Fitting a nanobody to a polyketide cyclase

A phenylalanine sits beside a tryptophan on a helix of our target, a polyketide cyclase from Vibrionaceae, giving the site a broad aromatic patch. The binder is a nanobody, numbered sequentially along its chain. All structures and binding effects here come from calculation, and none from measurement.

Target sequence: MKKMIASAVLGCMMFAGAATAEQLTLEEGQAIVKPFYDLFSLQDTEAQARANMSPDWQSYYSNTSYKNLDDTMKAVVGAFPKMVPDMKWTQDDISVTTENEVVVRGTLTGTPAGDTFFGQPVNGKPFSVMTLDIHTIEDGKVVKTYHIEDWFRGLGQMRPDAK

Starting nanobody: EVQLLESGGGLVQPGGSLRLSCAASGRIDEPFYLAWFRQAPGKERELVSEISIYGDLYYADSVKGRFTISRDNSKNTLYLQMNSLKPEDTAVYYCNALRIYFLDADNYWGQGTLVTVSS

The predicted pose of the binder on its target:
């Protein structure tokens, strides 16, 4: 019974009626991206996150411009935690598309530690911004991410004369 | 890379008007927060006004109703129309262009233009 169940699951995944590559499950998609997101809650998961990411990963912050993996990790692990020592990210939604994309909506919160945030004056007020990411998965690794964060609202929340 | 150059500052009497300009070199047609800041002697730099690429506007309470921010994309220029000027508006005014992309930013400042509101 146990071996037949495992074989049936594998057989279903290799079902001849499918015309495309094997479909990523929600559980698999979640497991792939989780170590990266744990960094944004200041957990020590860089090695696990890198293991799930292509060395040639491209993190698109616009339709045409991107950062590479090493520069992203320097920011996530090094620079940003010093600027925002109470940084926390919370997952609000996750889904997987028929094209093996993992789509994640979340909330990033934090309070800048200094008097400036990216050179902009702030007054100890926290931010809470929506994040949205689309991760393309190939061979169990994140190869590309498109992302946006609502920093227009976030900056408005942190300004010295915010209401 | 973006360089910003302010102009239009000067001496003006209370109740007067000035129009500040900020000419940009390089690309500001991407999603930048475009802003005017000011710094009075002995005070911290403060946000005066901001415009997004979508046209969303912000004004500090101290200038609301008196100042108007605008841009002219054909001239790659940001403006601040300052009306009903008060002595308290005396400051060096700075143009700012900021783009935050997740955990990093491009942050450009001009050299500033002095506005003096005095009799």
């Amino acid at each position: 019974m146990k071996k037949m169940i495992a074989s049936a699951v594998l057989g279903c995944m290799m079902f001849a009626g499918a015309a495309t590559a094997e479909q990523l499950t929600l559980e698999e998609g979640q497991a792939i991206v989780k170590p990266f997101y744990d960094l944004f809650s200041l957990q020590d998961t860089e090695a696990q996150a890198r293991a799930n990411m292509s060395p040639d990963w491209q993190s698109y912050y616009s339709n045409t411009s991107y950062k590479n993996l090493d520069d992203t990790m320097k920011a996530v692990v090094g620079a940003f935690p010093k600027m925002v020592p109470d940084m926390k990210w919370t997952q609000d939604d996750i889904s997987v598309t028929t094209e093996n994309e993992v789509v994640v909506r979340g909330t990033l919160t934090g309070t800048p530690a200094g008097d400036t945030f990216f050179g902009q004056p702030v007054n100890g007020k926290p931010f809470s911004v929506m994040t949205l990411d689309i991760h393309t998965i190939e061979d169990g690794k994140v190869v590309k991410t498109y992302h946006i964060e609502d920093w227009f609202r976030g900056l408005g929340q942190m300004r010295p004369d915010a209401k | 890379e973006v360089q910003l150059l302010e102009s239009g500052g000067g001496l003006v009497q209370p109740g007067g008007s000035l129009r500040l300009s900020c000419a940009a070199s390089g690309r500001i047609d991407e999603p930048f927060y475009l802003a005017w800041f000011r710094q009075a002697p002995g005070k911290e730099r403060e946000l005066v006004s901001e415009i997004s690429i979508y046209g969303d506007l912000y004004y500090a309470d101290s200038v609301k109703g008196r100042f108007t921010i605008s841009r002219d994309n054909s001239k790659n220029t940001l403006y601040l129309q300052m009306n009903s000027l008060k002595p308290e508006d005396t400051a060096v005014y700075y143009c700012n262009a900021l783009r935050i992309y997740f955990l990093d930013a491009d942050n450009y400042w001009g050299q500033g233009t002095l506005v003096t509101v005095s009799s």

At the start, the binder's CDR1 and CDR2 loops meet that phenylalanine, Phe152. Its CDR3 loop places Phe102 and Leu103 against the target's Phe40.

What happens with p.Asn96Asp in CDR3? Predicted binding is about the same. Amide and acid both hydrogen-bond to the target's Gln120, so the added charge seems to matter little. The starting design remains the current lead.

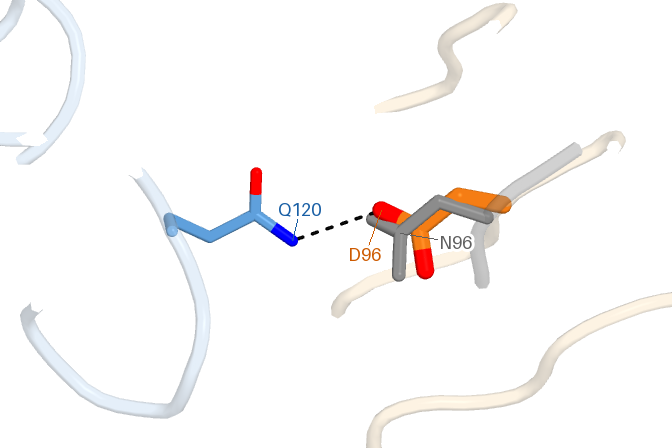
The p.Asn96Asp mutation beside Gln120, with the old side chain gray, the new one orange and target residues blue. Here and below, any dashes link polar atoms that lie close in one sampled model; the description keeps to bonds found in a majority of the models.

How does p.Leu98Ala, also in CDR3, fare? Computed binding goes down. Alanine still touches the target's Gln120, but binder Tyr101 leaves target Lys67, and binder Phe102 loses a backbone hydrogen bond to target Trp151. Leucine's bulk may brace the loop, and it stays.

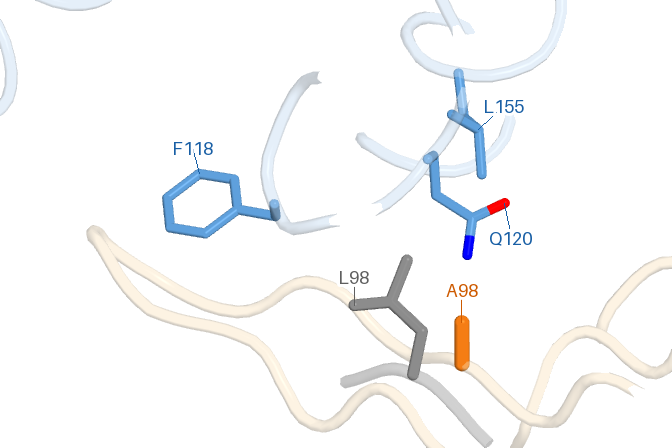
The p.Leu98Ala mutation with target Phe118, Gln120 and Leu155.

What about p.Asp56Glu in CDR2 with p.Tyr101Phe and p.Phe102Lys in CDR3? Predicted binding is weaker, and the candidate is dropped. Glu56 gains a salt bridge to target Arg153, and Phe101 keeps the tyrosine's packing. Lys102 pairs with target Asp133 and Glu149 but loses the backbone bond to Trp151. Burying a charge may cost more than the pairing repays, though no mutation is tested separately.

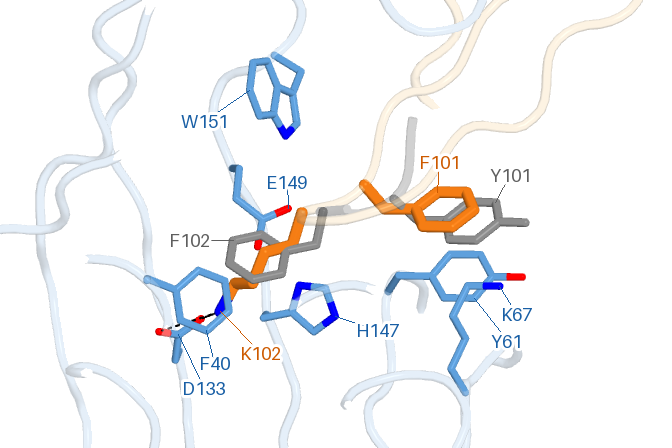
The p.Phe102Lys and p.Tyr101Phe mutations with target Phe40, Tyr61, Asp133 and Glu149.

What does p.Leu98Gly do? Computed binding falls. Leucine rests on the target's Gln120, whereas the glycine candidate has no reliable pose from which to read contacts. As with alanine, lost support for the loop is plausible, so leucine is retained.

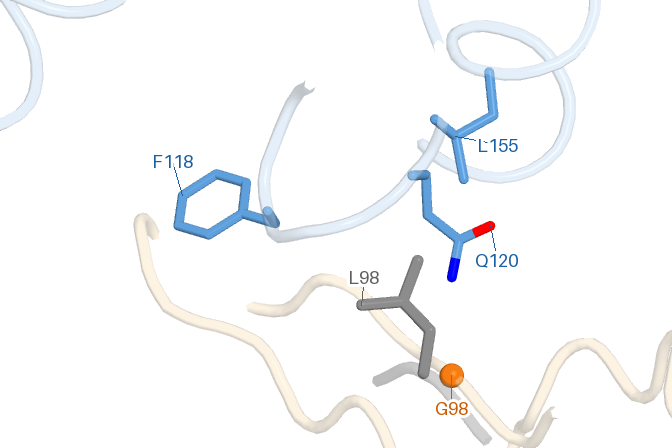
The p.Leu98Gly mutation with target Phe118, Gln120 and Leu155.

Where do p.Tyr33Phe, p.Asp56Phe, p.Tyr58Arg and p.Arg99Lys, spread over all three loops, take us? Predicted binding is much stronger, and this becomes the current lead. Phe33 gives up the tyrosine's hydrogen bond to the backbone of target Phe152. Arg58, replacing a tyrosine that only grazed the target, now bonds to that backbone and lies against the residue. Binder Phe56 and Glu50 also gain contact with Phe152, and Lys99 settles on target Tyr61. Closer enclosure of Phe152 may explain the gain, but the mutations arrive together.

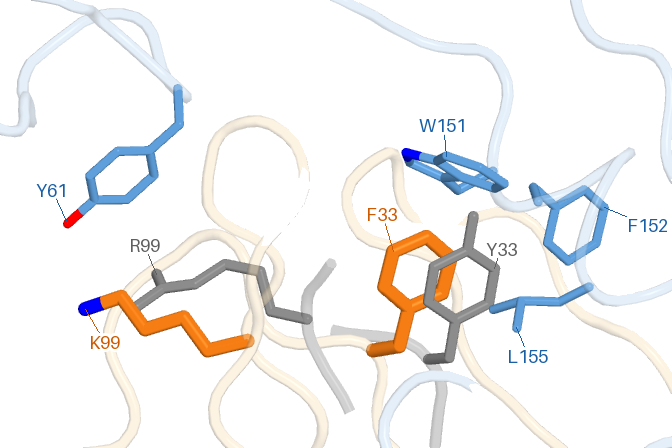
The p.Tyr33Phe and p.Arg99Lys mutations with target Tyr61, Trp151, Phe152 and Leu155.

And p.Asn107Ser in CDR3? Computed binding goes up, so serine joins the current lead. It keeps the hydrogen bond to the backbone of target Gly119 while letting go of Phe118 and Gln120. The binder's framework Trp109 now bonds to Gly119 too and rests on Gln120 and Pro121. The smaller side chain probably lets it approach.

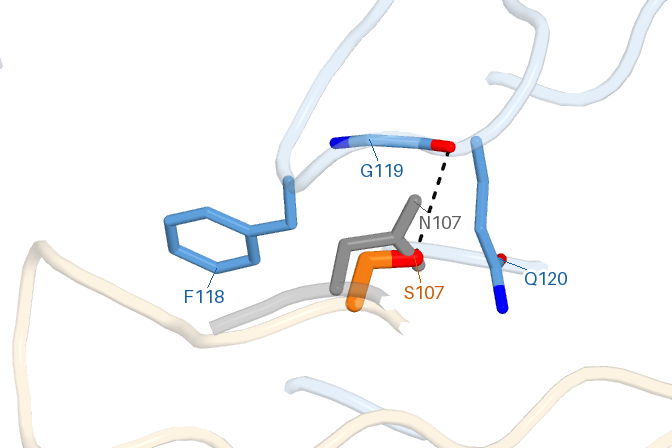
The p.Asn107Ser mutation with target Phe118, Gly119 and Gln120.

What follows from p.Arg58Tyr alone? Predicted binding is far weaker. Tyrosine merely brushes target Asp161, losing arginine's packing and backbone bond at Phe152, and binder Ser107 loses its bond to Gly119. Arginine stays, its hold apparently outweighing the like charge of nearby target Arg159.

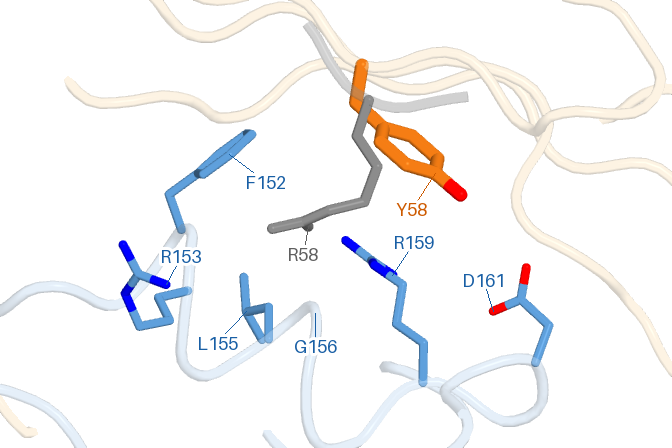
The p.Arg58Tyr mutation with target Phe152, Arg159 and Asp161.

How do p.Ser52Arg, p.Leu98Ile, p.Ile100Tyr and p.Asp104Ser fare together? Computed binding drops sharply, and none is kept. The original residues touch the target's Phe152, Phe118, Trp151 and Ala75, but the candidate's placement is too uncertain to show new contacts. Crowding by arginine or tyrosine is only a guess.

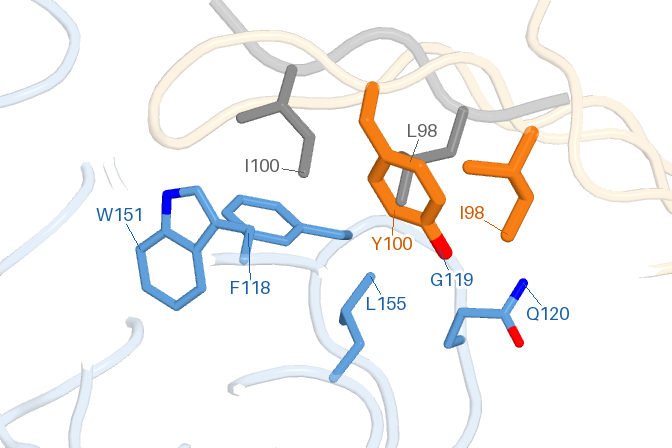
The p.Ile100Tyr and p.Leu98Ile mutations with target Phe118, Trp151 and Leu155.

What comes of p.Tyr54Glu, p.Phe56Asp and p.Leu57Ile in CDR2? Predicted binding is stronger, giving a new current lead. Glu54 has no lasting contact, Asp56 touches target Phe152 as phenylalanine did, and Ile57 remains peripheral. Elsewhere, binder Arg58 reaches target Gly156, and binder Asp61 makes a backbone hydrogen bond with target Asp161 despite their like charges. The mutated residues' own contacts do not explain the gain.

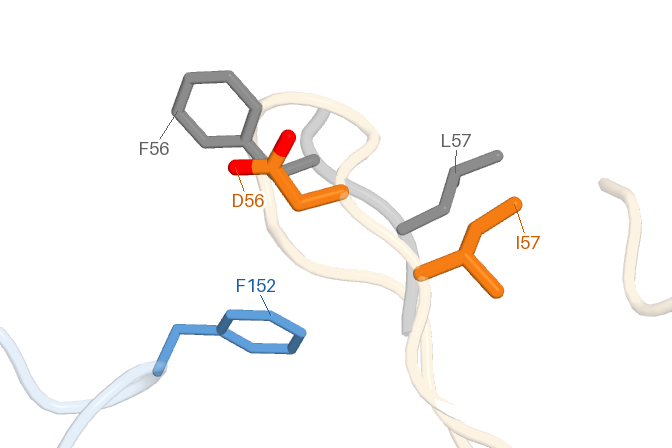
The p.Phe56Asp and p.Leu57Ile mutations beside target Phe152.

Now what of p.Glu50Gly, p.Arg58Tyr and p.Leu103Phe? Computed binding goes down steeply, leaving the current lead in place. Phe103 extends leucine's packing to target Leu108, Glu149 and Trp151. However, Gly50 loses the salt bridge to target Arg159, and positions 50 and 58 both release Phe152. Those losses could mask any benefit from the larger ring.

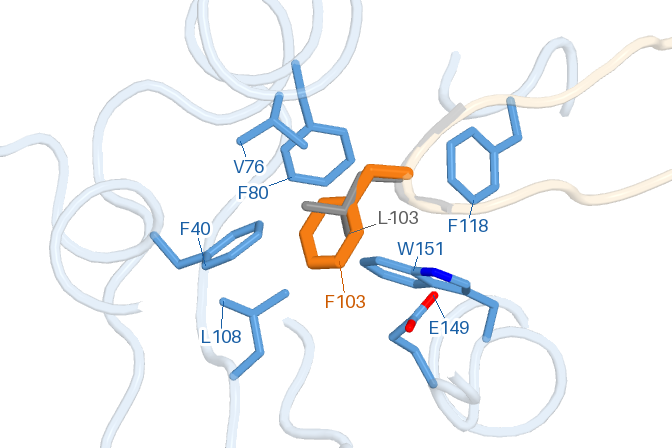
The p.Leu103Phe mutation with target Phe40, Phe80, Leu108 and Trp151.

How about p.Ser52Thr, p.Arg58Tyr and p.Ser107Asn? Predicted binding is much weaker, and all are discarded. Thr52 touches target Phe152 as serine does. Tyr58 trades its predecessor's bond to Phe152 for one to Asp161, while Asn107 bonds to the backbone of target Phe118 in place of Gly119. The result fits the cost of losing Arg58, though asparagine may contribute.

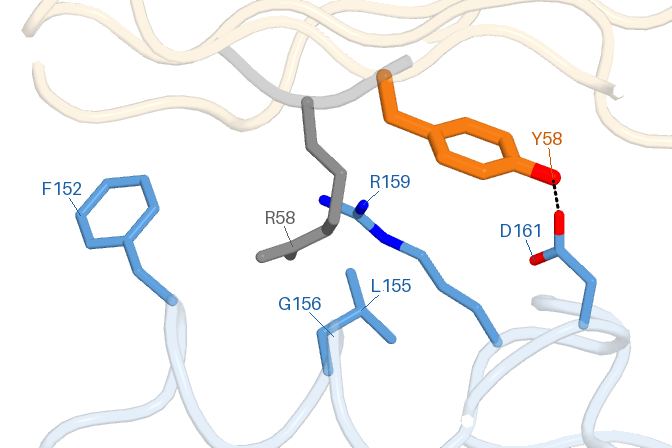
The p.Arg58Tyr mutation with target Phe152, Gly156 and Asp161.

What is the effect of p.Ile51Leu, p.Leu98Ile, p.Tyr101Leu and p.Phe102Met? Computed binding falls a long way, so the current lead stands. Leu51 stays marginal, and Ile98 adds contact with target Gln120. Leu101 loses target Lys67, while Met102 no longer reaches Thr72, Val76 or Glu149. The aromatic rings probably fill this region better than their slimmer replacements.

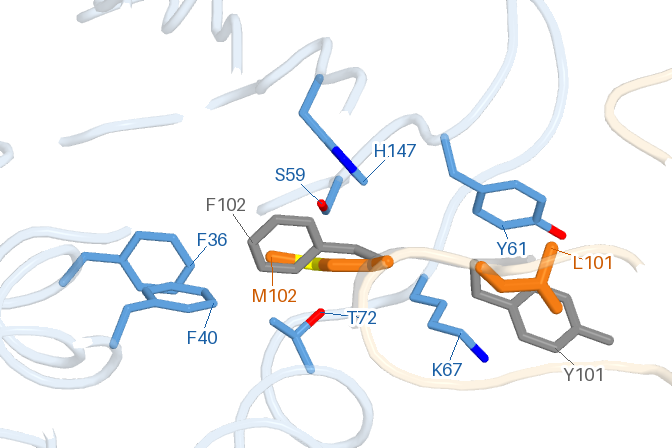
The p.Phe102Met and p.Tyr101Leu mutations with target Phe36, Phe40, Tyr61 and Lys67.

Suppose p.Ile51Leu comes with p.Ile100Val, p.Leu103Ile and p.Asp104Phe instead? Predicted binding is weaker, and the set is left behind. Leu51 and Val100 keep their predecessors' contacts, and Ile103 adds target Ala75 and Val76. Phe104 lies against target Lys67 but cannot form aspartate's salt bridge with it, a possible source of the decline.

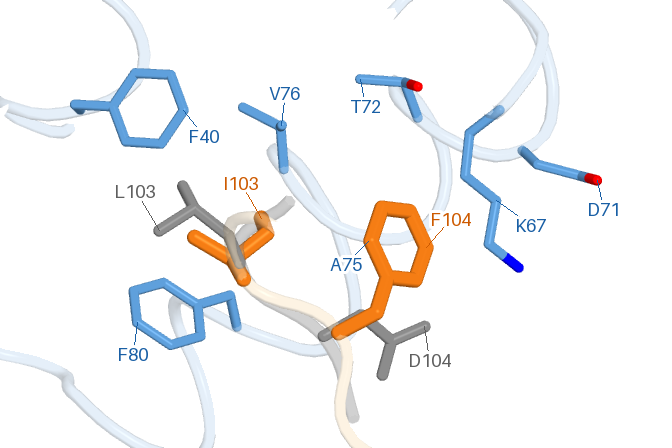
The p.Leu103Ile and p.Asp104Phe mutations with target Phe40, Lys67, Ala75 and Val76.

What do p.Ser52Thr, p.Arg58Tyr and p.Lys99Asn produce? Computed binding is far lower, and the candidate is set aside. The binder shifts on the target. Thr52 holds its contact with Phe152, but Tyr58 again turns to Asp161, and the shorter Asn99 loses target Tyr61. Replacing Arg58 may be enough to account for this.

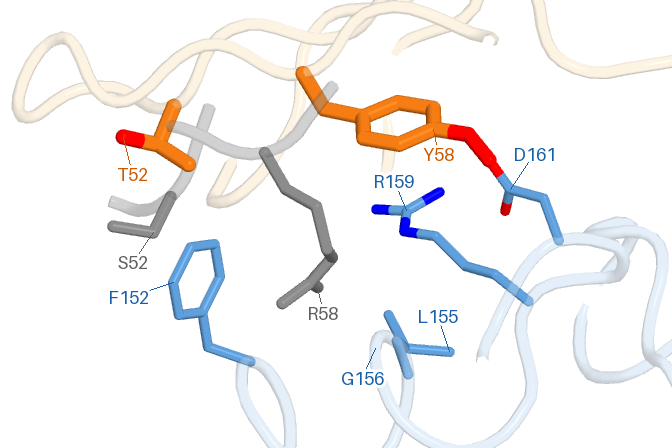
The p.Arg58Tyr and p.Ser52Thr mutations with target Phe152, Arg159 and Asp161.

And p.Ser52Gly, p.Arg58His and p.Asn96Asp? Predicted binding weakens greatly, so none carries forward. The original residues engage target Phe152 and Gln120, but no dependable pose emerges for the replacements. Since Asp96 was neutral earlier, suspicion falls tentatively on the CDR2 mutations.

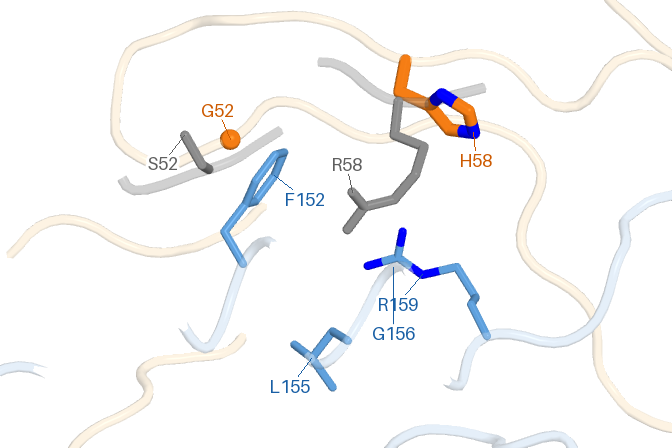
The p.Arg58His and p.Ser52Gly mutations with target Phe152, Gly156 and Arg159.

What happens with p.Arg58Lys, which keeps the positive charge? Computed binding goes down sharply, and arginine remains. Lysine touches target Phe152 but misses its backbone and Gly156, while binder Asp61 parts from target Asp161. Charge alone seems insufficient, and arginine's broad, hydrogen-bonding guanidinium group probably makes the difference.

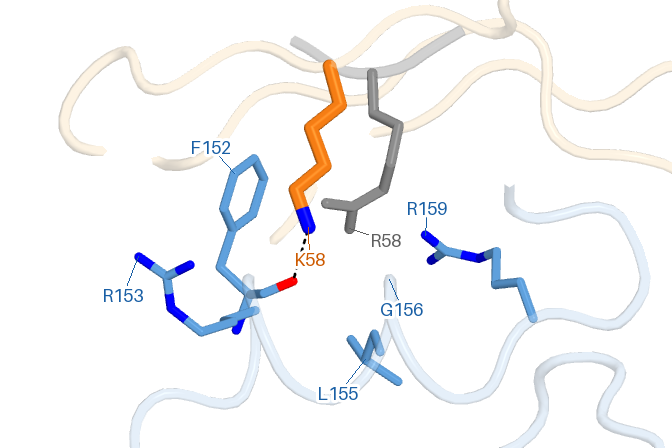
The p.Arg58Lys mutation with target Phe152, Gly156 and Arg159.

The best design overall carries p.Tyr33Phe, p.Tyr54Glu, p.Leu57Ile, p.Tyr58Arg, p.Arg99Lys and p.Asn107Ser, with position 56 back at aspartate. Its predicted binding is much stronger than the starting design's, and its interface is modelled with confidence.

Final nanobody: EVQLLESGGGLVQPGGSLRLSCAASGRIDEPFFLAWFRQAPGKERELVSEISIEGDIRYADSVKGRFTISRDNSKNTLYLQMNSLKPEDTAVYYCNALKIYFLDADSYWGQGTLVTVSS

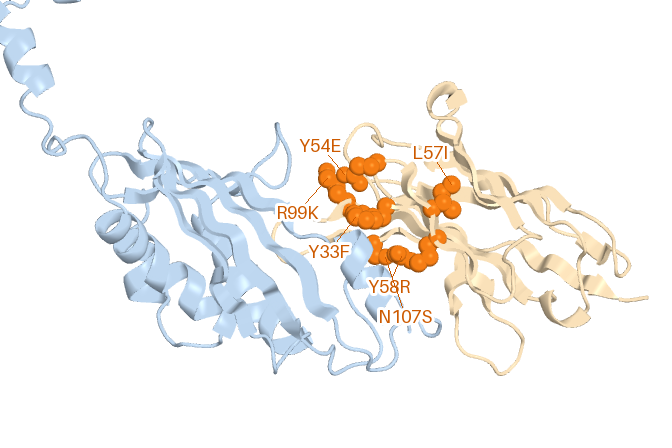
The final complex, with the target pale blue, the binder pale orange and side chains that differ from the start as orange spheres.

What does this target want? The predictions most clearly favor arginine at binder position 58, holding the backbone of target Phe152, with binder Phe33 and Glu50 alongside. They also favor a small serine at 107 beside target Gly119 and a full-sized leucine at 98 near target Phe118.

With less certainty, because these positions change only in combinations, they favor aromatic rings at binder 101 and 102, the latter against target Phe36 and Phe40. The same goes for aliphatic side chains at binder 100 and 103, and for acids at 50 and 104 facing target Arg159 and Lys67. They argue against replacing Arg58, even with lysine, and against shrinking Leu98. New salt bridges or wider packing need not raise predicted binding when these anchors are disturbed.